The target is bacterial 3-oxoacyl-[acyl-carrier-protein] reductase.

Target sequence: MTYNASKAAVISLSKSLAKELAPHNILVNSVAPGSTLFPGGSWDRRQRENPAQIAQFIKDELPLGRFGRPEEVAAAVVFLASQQASLVTGACVTVDGCQSRSLI

Starting binder, 87 residues: RPPGDPGDEVLQVLYFPPDAPDAARRIFRRLVRRLDAAARPRSASPVIDAIRRLARERGIEDLQVVRSSDLSPEEALRLFALDLRRR

Co-folded model of the target and the binder:
Amino acid sequence: MTYNASKAAVISLSKSLAKELAPHNILVNSVAPGSTLFPGGSWDRRQRENPAQIAQFIKDELPLGRFGRPEEVAAAVVFLASQQASLVTGACVTVDGCQSRSLI
Amino acid sequence: RPPGDPGDEVLQVLYFPPDAPDAARRIFRRLVRRLDAAARPRSASPVIDAIRRLARERGIEDLQVVRSSDLSPEEALRLFALDLRRR
Repeated sequence: MTYNASKAAVISLSKSLAKELAPHNILVNSVAPGSTLFPGGSWDRRQRENPAQIAQFIKDELPLGRFGRPEEVAAAVVFLASQQASLVTGACVTVDGCQSRSLI
Repeated sequence: RPPGDPGDEVLQVLYFPPDAPDAARRIFRRLVRRLDAAARPRSASPVIDAIRRLARERGIEDLQVVRSSDLSPEEALRLFALDLRRR
């Protein structure tokens, strides 16, 4: 089973769980991160090994002109794991700086 | 797309209000402990580390985050659907 099939299954499961658990006010959401830069990660290694290629990737694929950071993904996750997100359930929140070309 | 790209993972995030059934909490805590015990370290997960640090700063005790690479769909369905109704 590929990651793509598992990823789609987790997103679909999240919607079903959100409906099942809503009577208890339990919120269930998914977060889909984009390309994220951190020390020792694959993008960090590639940037050190081939900076021109990564500069082109950023230009072509990252509309905000940079990689995301782990803290930016974490902020979305922690918001969704709090009472402040009280009407957000069954959602898939993409945190990728509009990297994905998908409308949904 | 390169291996280890966080974009290949989906994080499932749950919020439990203070009056949520204890059984629901126990099911998800058990899932998290099982995944941690069986987890193959894919090196440090800086996103998970950042989530835990921020949760501590905000006083969130019952942070429930599961990565898509940690579960099959069948495992997720069984752990969430079956045990909740017994408690």

All structures and binding outcomes here are a computer model's predictions, not measurements.

## Round 1: Arg42 and Pro46

The binder gets asparagine in place of Arg42 and valine in place of Pro46, and predicted affinity is essentially unchanged. Loop position 42 makes no lasting target contact either way. In the second helix, valine rests against the target's Phe38 and Pro70 as proline did, so another compact nonpolar residue seems acceptable. The starting design remains the baseline.

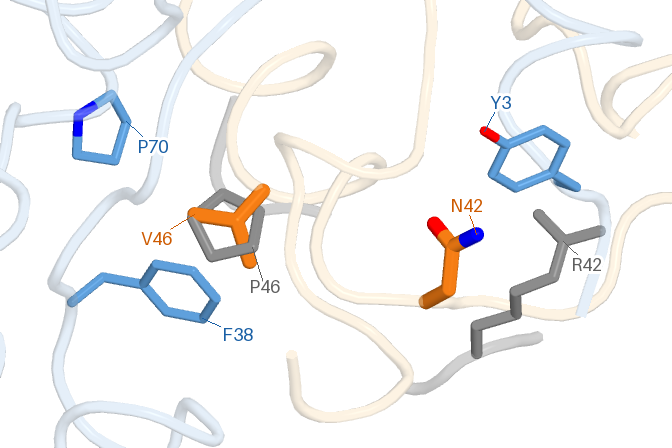
Valine in place of Pro46 and asparagine in place of Arg42, with target Tyr3, Phe38 and Pro70; old side chains are gray, new ones orange and target residues blue. Here and below, any dashes link polar atoms that lie close in one sampled model; some don't hold up in repeat predictions, and the text doesn't count them.

## Round 2: Pro46 and Arg85

Leucine in place of Pro46 and lysine in place of Arg85 make a poorer predicted binder. Leucine keeps the target's Phe38 but loses Pro70. Lysine, though still positive, drops arginine's salt bridge to the target's Glu20, perhaps because it is shorter. Either loss could matter.

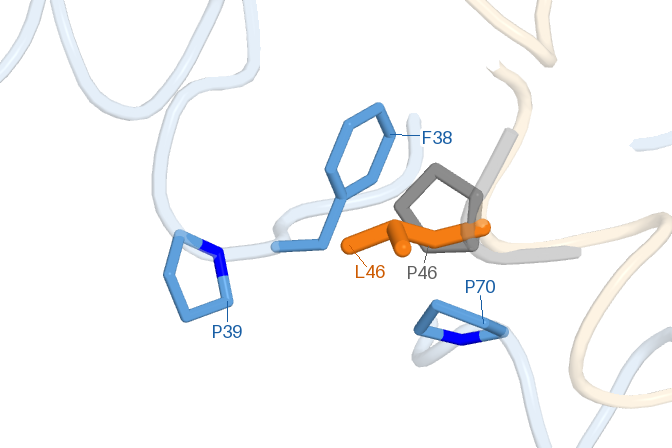
Leucine in place of Pro46, with target Phe38, Pro39 and Pro70.

## Round 3: Ala50 and Ile51

With phenylalanine in place of Ala50 and methionine in place of Ile51, the design is disfavored by the calculation. In the second helix, phenylalanine adds the target's Glu71 to alanine's contact with Pro70, while methionine keeps Ala74 and Val77. The contacts don't explain the decline, though a bulky ring may crowd closely paired helices.

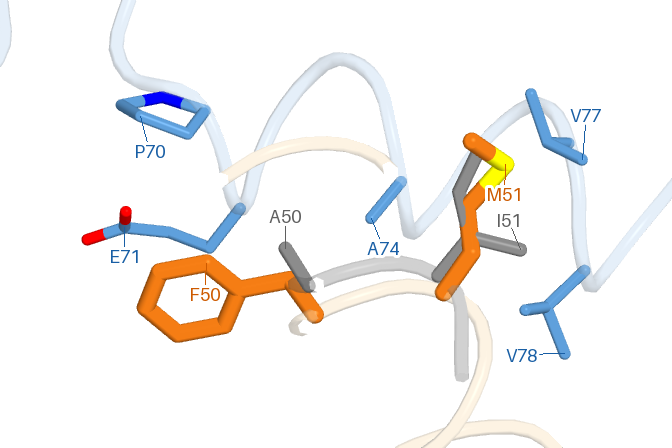
Phenylalanine in place of Ala50 and methionine in place of Ile51, with target Pro70, Glu71, Ala74 and Val77.

## Round 4: Val47, Arg53 and Leu63

Putting tryptophan in place of Val47, isoleucine in place of Arg53 and alanine in place of Leu63 is predicted to impair binding. Tryptophan reaches beyond the target's Pro70 and Val73 to Pro33 and Thr36. However, isoleucine cannot form arginine's salt bridge to target Glu71, and alanine only grazes Ala81, where leucine nestled. These losses may outweigh the extra packing.

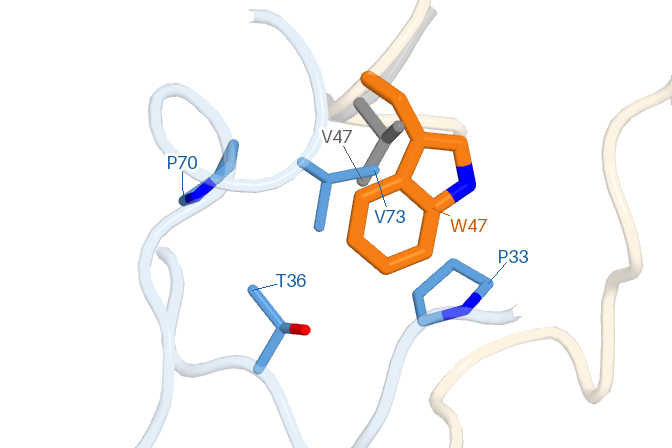
Tryptophan in place of Val47, with target Pro33, Thr36, Pro70 and Val73.

## Round 5: Leu11 and Val13

Phenylalanine in place of Leu11 and alanine in place of Val13 leave the design level by the score. Both sit in the binder's first strand and keep their backbone hydrogen bonds to the target's Val31 and Asn29. Phenylalanine picks up target Pro33 while alanine gives up Val77, so the effects may cancel.

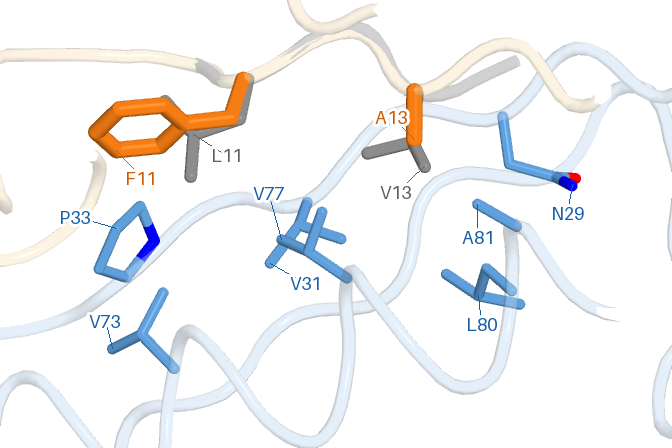
Phenylalanine in place of Leu11 and alanine in place of Val13, with target Asn29, Val31, Pro33 and Val77.

## Round 6: Ala24 and Ser69

Serine in place of Ala24 and alanine in place of Ser69 yield a far better predicted binder. In the first helix, Ala24 only brushed the target's Ile26. Serine sits against target His24 and hydrogen-bonds to its backbone, something alanine's methyl group cannot do. Loop position 69 has no stable contact before or after, so serine is the likelier cause, though it is not tested alone. Both edits enter the baseline.

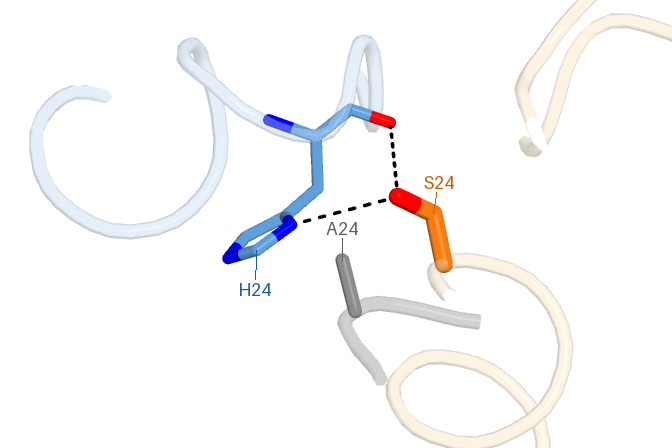
Serine in place of Ala24, with target His24 and the old binder overlaid on the new pose.

## Round 7: Arg1 and Leu63

With lysine in place of Arg1 and phenylalanine in place of Leu63, predicted affinity holds steady. The terminal arginine lay against the target's Trp43, whereas lysine just skims Tyr3, suggesting that the Trp43 contact is dispensable. In the second strand, phenylalanine takes over leucine's packing on target Ala81.

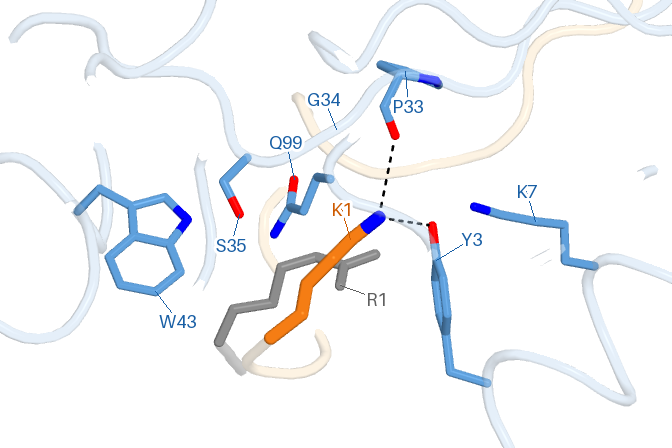
Lysine in place of Arg1, with target Tyr3 and Trp43.

## Round 8: Leu11 and Leu63

The calculation is indifferent to methionine in place of Leu11 and tyrosine in place of Leu63. Methionine preserves the backbone pairing with the target's Val31 and adds side-chain contact there, while tyrosine still covers target Ala81. Both positions appear to accept various large, mostly nonpolar residues.

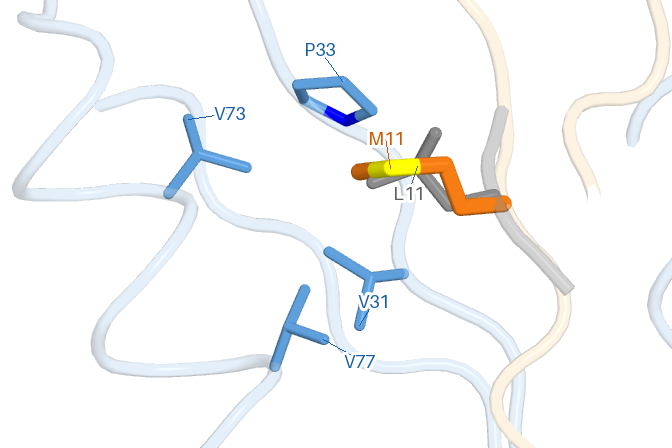
Methionine in place of Leu11, with target Val31 and Pro33.

## Round 9: Asp5 and Phe28

Valine in place of Asp5 and isoleucine in place of Phe28 lower predicted affinity. In the opening loop, aspartate hydrogen-bonded to the side chain and backbone of the target's Ser42, while nonpolar valine merely grazes Ser35 and Trp43. Isoleucine, in the first helix, keeps target Ile26 and adds Leu21, but the binder's Phe80 slips off target Leu17. The cost cannot be pinned on either edit.

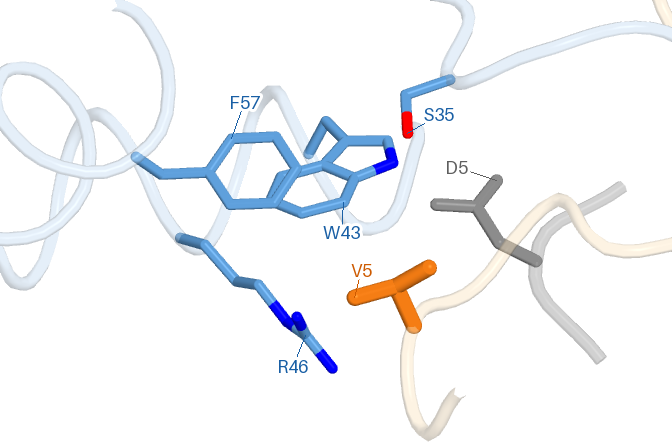
Valine in place of Asp5, with target Ser35 and Trp43 and the old binder overlaid on the new pose.

## Round 10: Arg1, Leu54 and Ile60

Tyrosine in place of Arg1, alanine in place of Leu54 and phenylalanine in place of Ile60 are strongly disfavored by the calculation. Tyrosine leaves the target's Trp43, but so did lysine without harm. Phenylalanine retains isoleucine's contacts with target Val78 and Ala81. Alanine hardly reaches Val78, so losing leucine's hydrophobic cover from the second helix is a plausible cause.

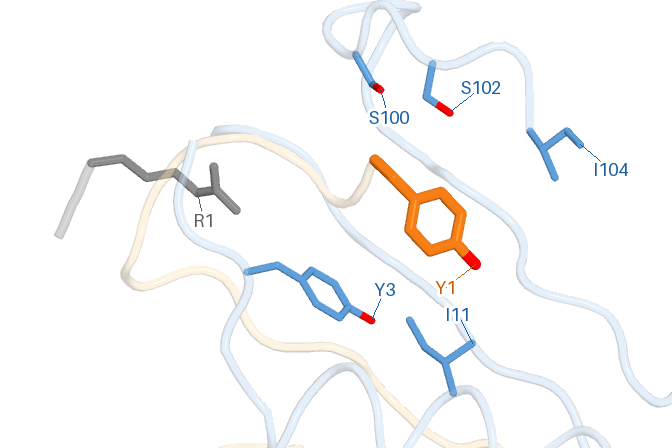
Tyrosine in place of Arg1, with target Tyr3 and Ser100 and the old binder overlaid on the new pose.

## Round 11: Val10 and Val65

Isoleucine in place of Val10 and threonine in place of Val65 make a comparable predicted binder. Loop position 10 trades the target's Ala32 for Lys7 and Ile11. In the second strand, threonine touches target Val77 as lightly as valine did, which may be why its polar hydroxyl is tolerated.

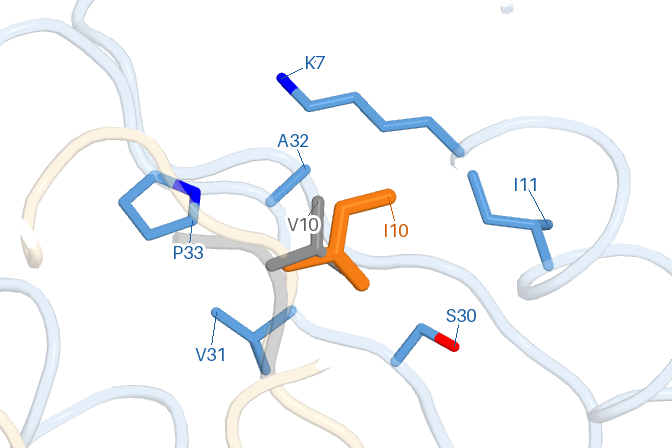
Isoleucine in place of Val10, with target Lys7, Ile11 and Ala32.

## Round 12: Gly7 and Leu77

Tyrosine in place of Gly7 and valine in place of Leu77 are predicted to leave binding much as it was. The backbone hydrogen bond at loop position 7 moves from the target's Thr36 to Lys7, which the new ring also leans on. In the third helix, the shorter valine still reaches target Leu13.

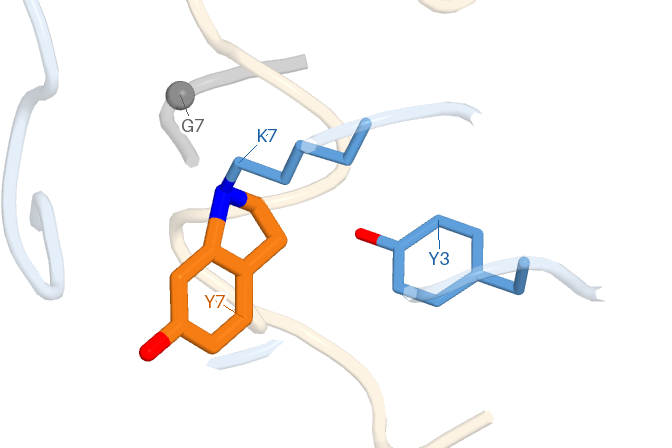
Tyrosine in place of Gly7, with target Tyr3 and Lys7 and the old binder overlaid on the new pose.

## Round 13: Tyr15 and Phe80

With lysine in place of Tyr15 and tyrosine in place of Phe80, the design is inferior by the score. Lysine keeps the strand pairing with the target's Leu27 and the contact with Ala81, even adding a hydrogen bond to Ala81's backbone. Tyrosine, like phenylalanine, covers target Leu13 and Leu17. The contacts offer no clear explanation, but both edits bring polar groups to nonpolar surfaces, where shedding water may be costly.

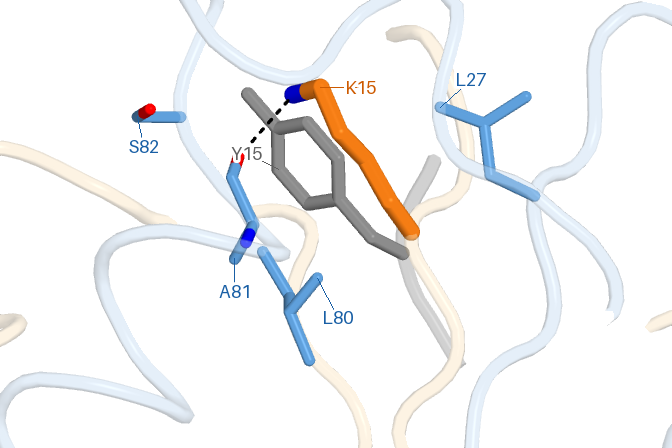
Lysine in place of Tyr15, with target Leu27 and Ala81.

## Round 14: Asp5, Phe16 and Leu31

Glycine in place of Asp5, methionine in place of Phe16 and asparagine in place of Leu31 barely move predicted affinity. The binder shifts its pose. Methionine keeps the target's Ile26, and helix position 31 stays at the fringe near target Leu21. Glycine gives up the hydrogen bonds to target Ser42, so their loss alone probably does not explain round 9.

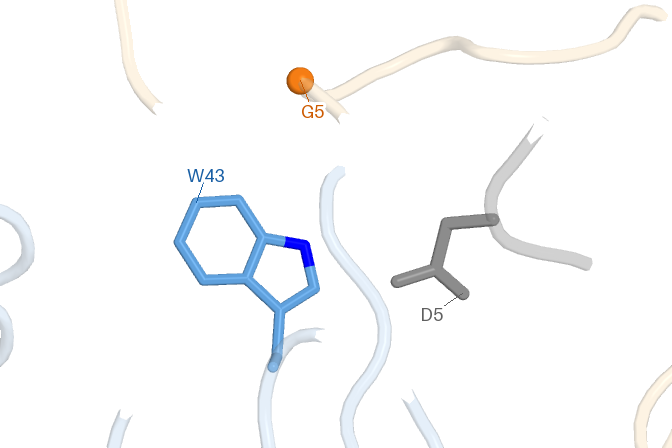
Glycine in place of Asp5, with target Trp43 and the old binder overlaid on the new pose.

## Round 15: Val13 and Tyr15

Alanine in place of Val13 and arginine in place of Tyr15 give a much poorer predicted binder. The strand pairing survives, and arginine adds hydrogen bonds to the target's Gln83 and the backbone of Ala81. Alanine again loses target Val77, which was tolerated alongside Phe11 in round 5. Both designs with a positive charge at position 15 decline, suggesting that this spot prefers tyrosine's uncharged ring.

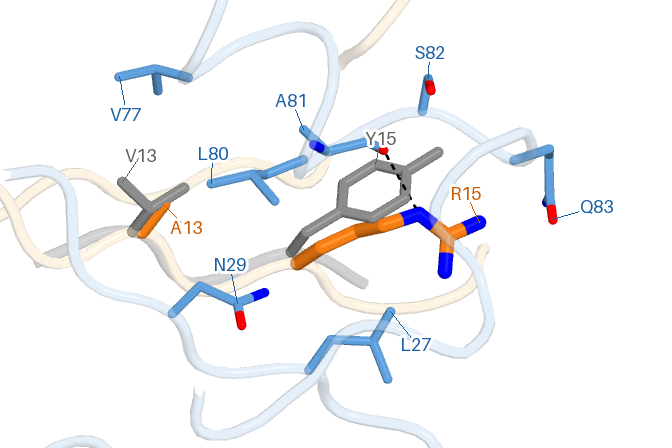
Arginine in place of Tyr15 and alanine in place of Val13, with target Leu27, Asn29, Val77, Ala81 and Gln83.

## Round 16: Leu14 and Leu31

Valine in place of Leu14 and lysine in place of Leu31 are predicted to impair binding. Both former leucines touched the target only lightly, whereas valine settles on its Val28 and lysine forms a salt bridge with its Glu20. But the pose shifts, and the binder's Ile60, Phe80 and Leu84 lose target Val78, Leu17 and Glu20, respectively. The local gains may come at the expense of overall fit.

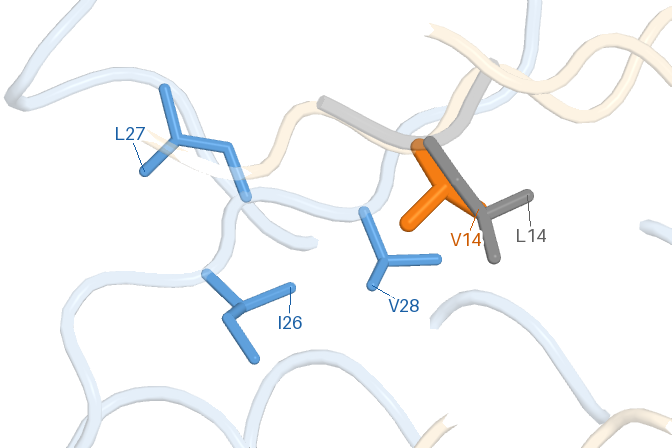
Valine in place of Leu14, with target Ile26, Leu27 and Val28.

## Round 17: Gln12, Leu54 and Phe80

Glutamate in place of Gln12, isoleucine in place of Leu54 and leucine in place of Phe80 are neutral by the score. In the first strand, glutamate keeps glutamine's hydrogen bond to the target's Ser14 and adds Ser30, without evident benefit. Isoleucine holds target Val78, consistent with position 54 needing hydrophobic bulk. Leucine lets go of target Leu13 but retains Leu17.

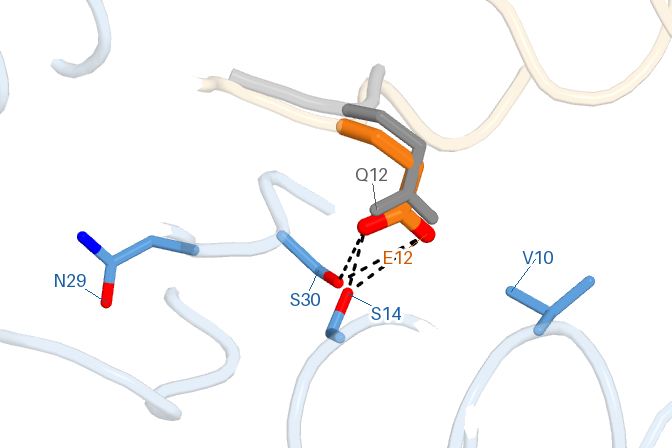
Glutamate in place of Gln12, with target Ser14 and Ser30.

## Round 18: Gln12, Phe16 and Leu84

Methionine in place of Gln12, leucine in place of Phe16 and tyrosine in place of Leu84 raise predicted affinity. Methionine exchanges the hydrogen bond to the target's Ser14 for packing against Ser14, Leu17 and Val28, a partly greasy site that may suit its flexible, nonpolar chain. Leucine keeps target Ile26. Near the binder's C-terminus, tyrosine maintains contact with target Glu20, adds a hydrogen bond to it and reaches Leu21. No edit is isolated, and all three join the baseline.

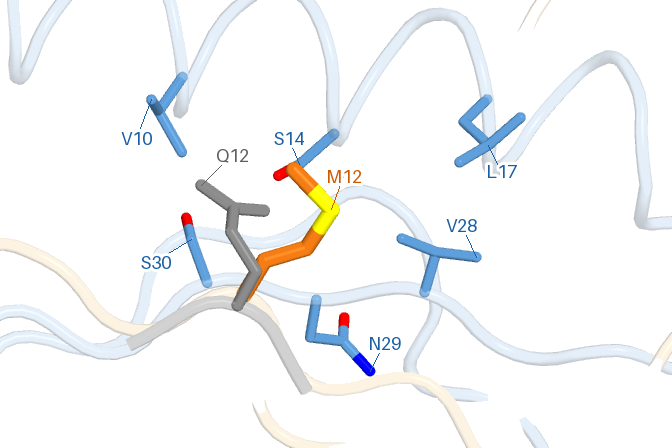
Methionine in place of Gln12, with target Ser14, Leu17 and Val28.

## What this target wants

The best design comes from round 18. It carries Met12, Leu16, Ser24, Ala69 and Tyr84, and is a far better predicted binder than the start.

Final sequence: RPPGDPGDEVLMVLYLPPDAPDASRRIFRRLVRRLDAAARPRSASPVIDAIRRLARERGIEDLQVVRSADLSPEEALRLFALDYRRR

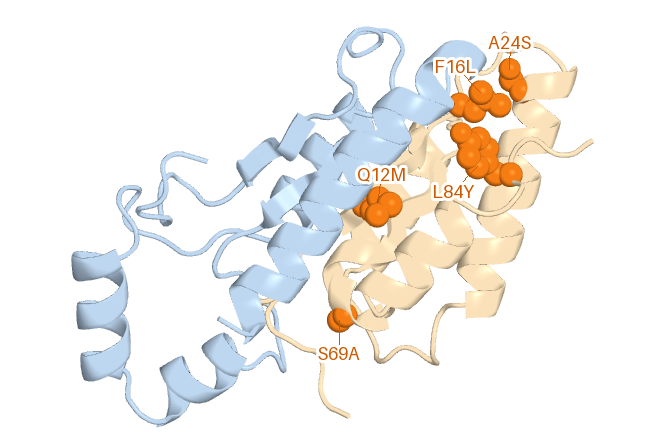
The whole final complex, with the target pale blue, the binder pale orange and side chains that differ from the start as orange spheres.

The predictions favor a binder strand whose positions 11, 13 and 15 pair through the backbone with the target's Val31, Asn29 and Leu27, with methionine at 12 and tyrosine at 15. Beside it, they favor a helix with compact residues at 46 and 50 against the target's Pro70, and aliphatic ones at 47, 51 and 54 over its Val73, Ala74, Val77 and Val78. Binder position 63 accepts several large side chains against target Ala81.

Around this core, the favored polar contacts are binder Ser24 to the target's His24 backbone, Arg53 to Glu71, and Tyr84 and Arg85 to Glu20. Since edits always come in groups, individual credit remains an inference. The calculations argue against a positive charge at 15, a bulky ring at 50, alanine at 54, giving up the salt bridges at 53 and 85, and adding contacts that unseat the rest of the interface.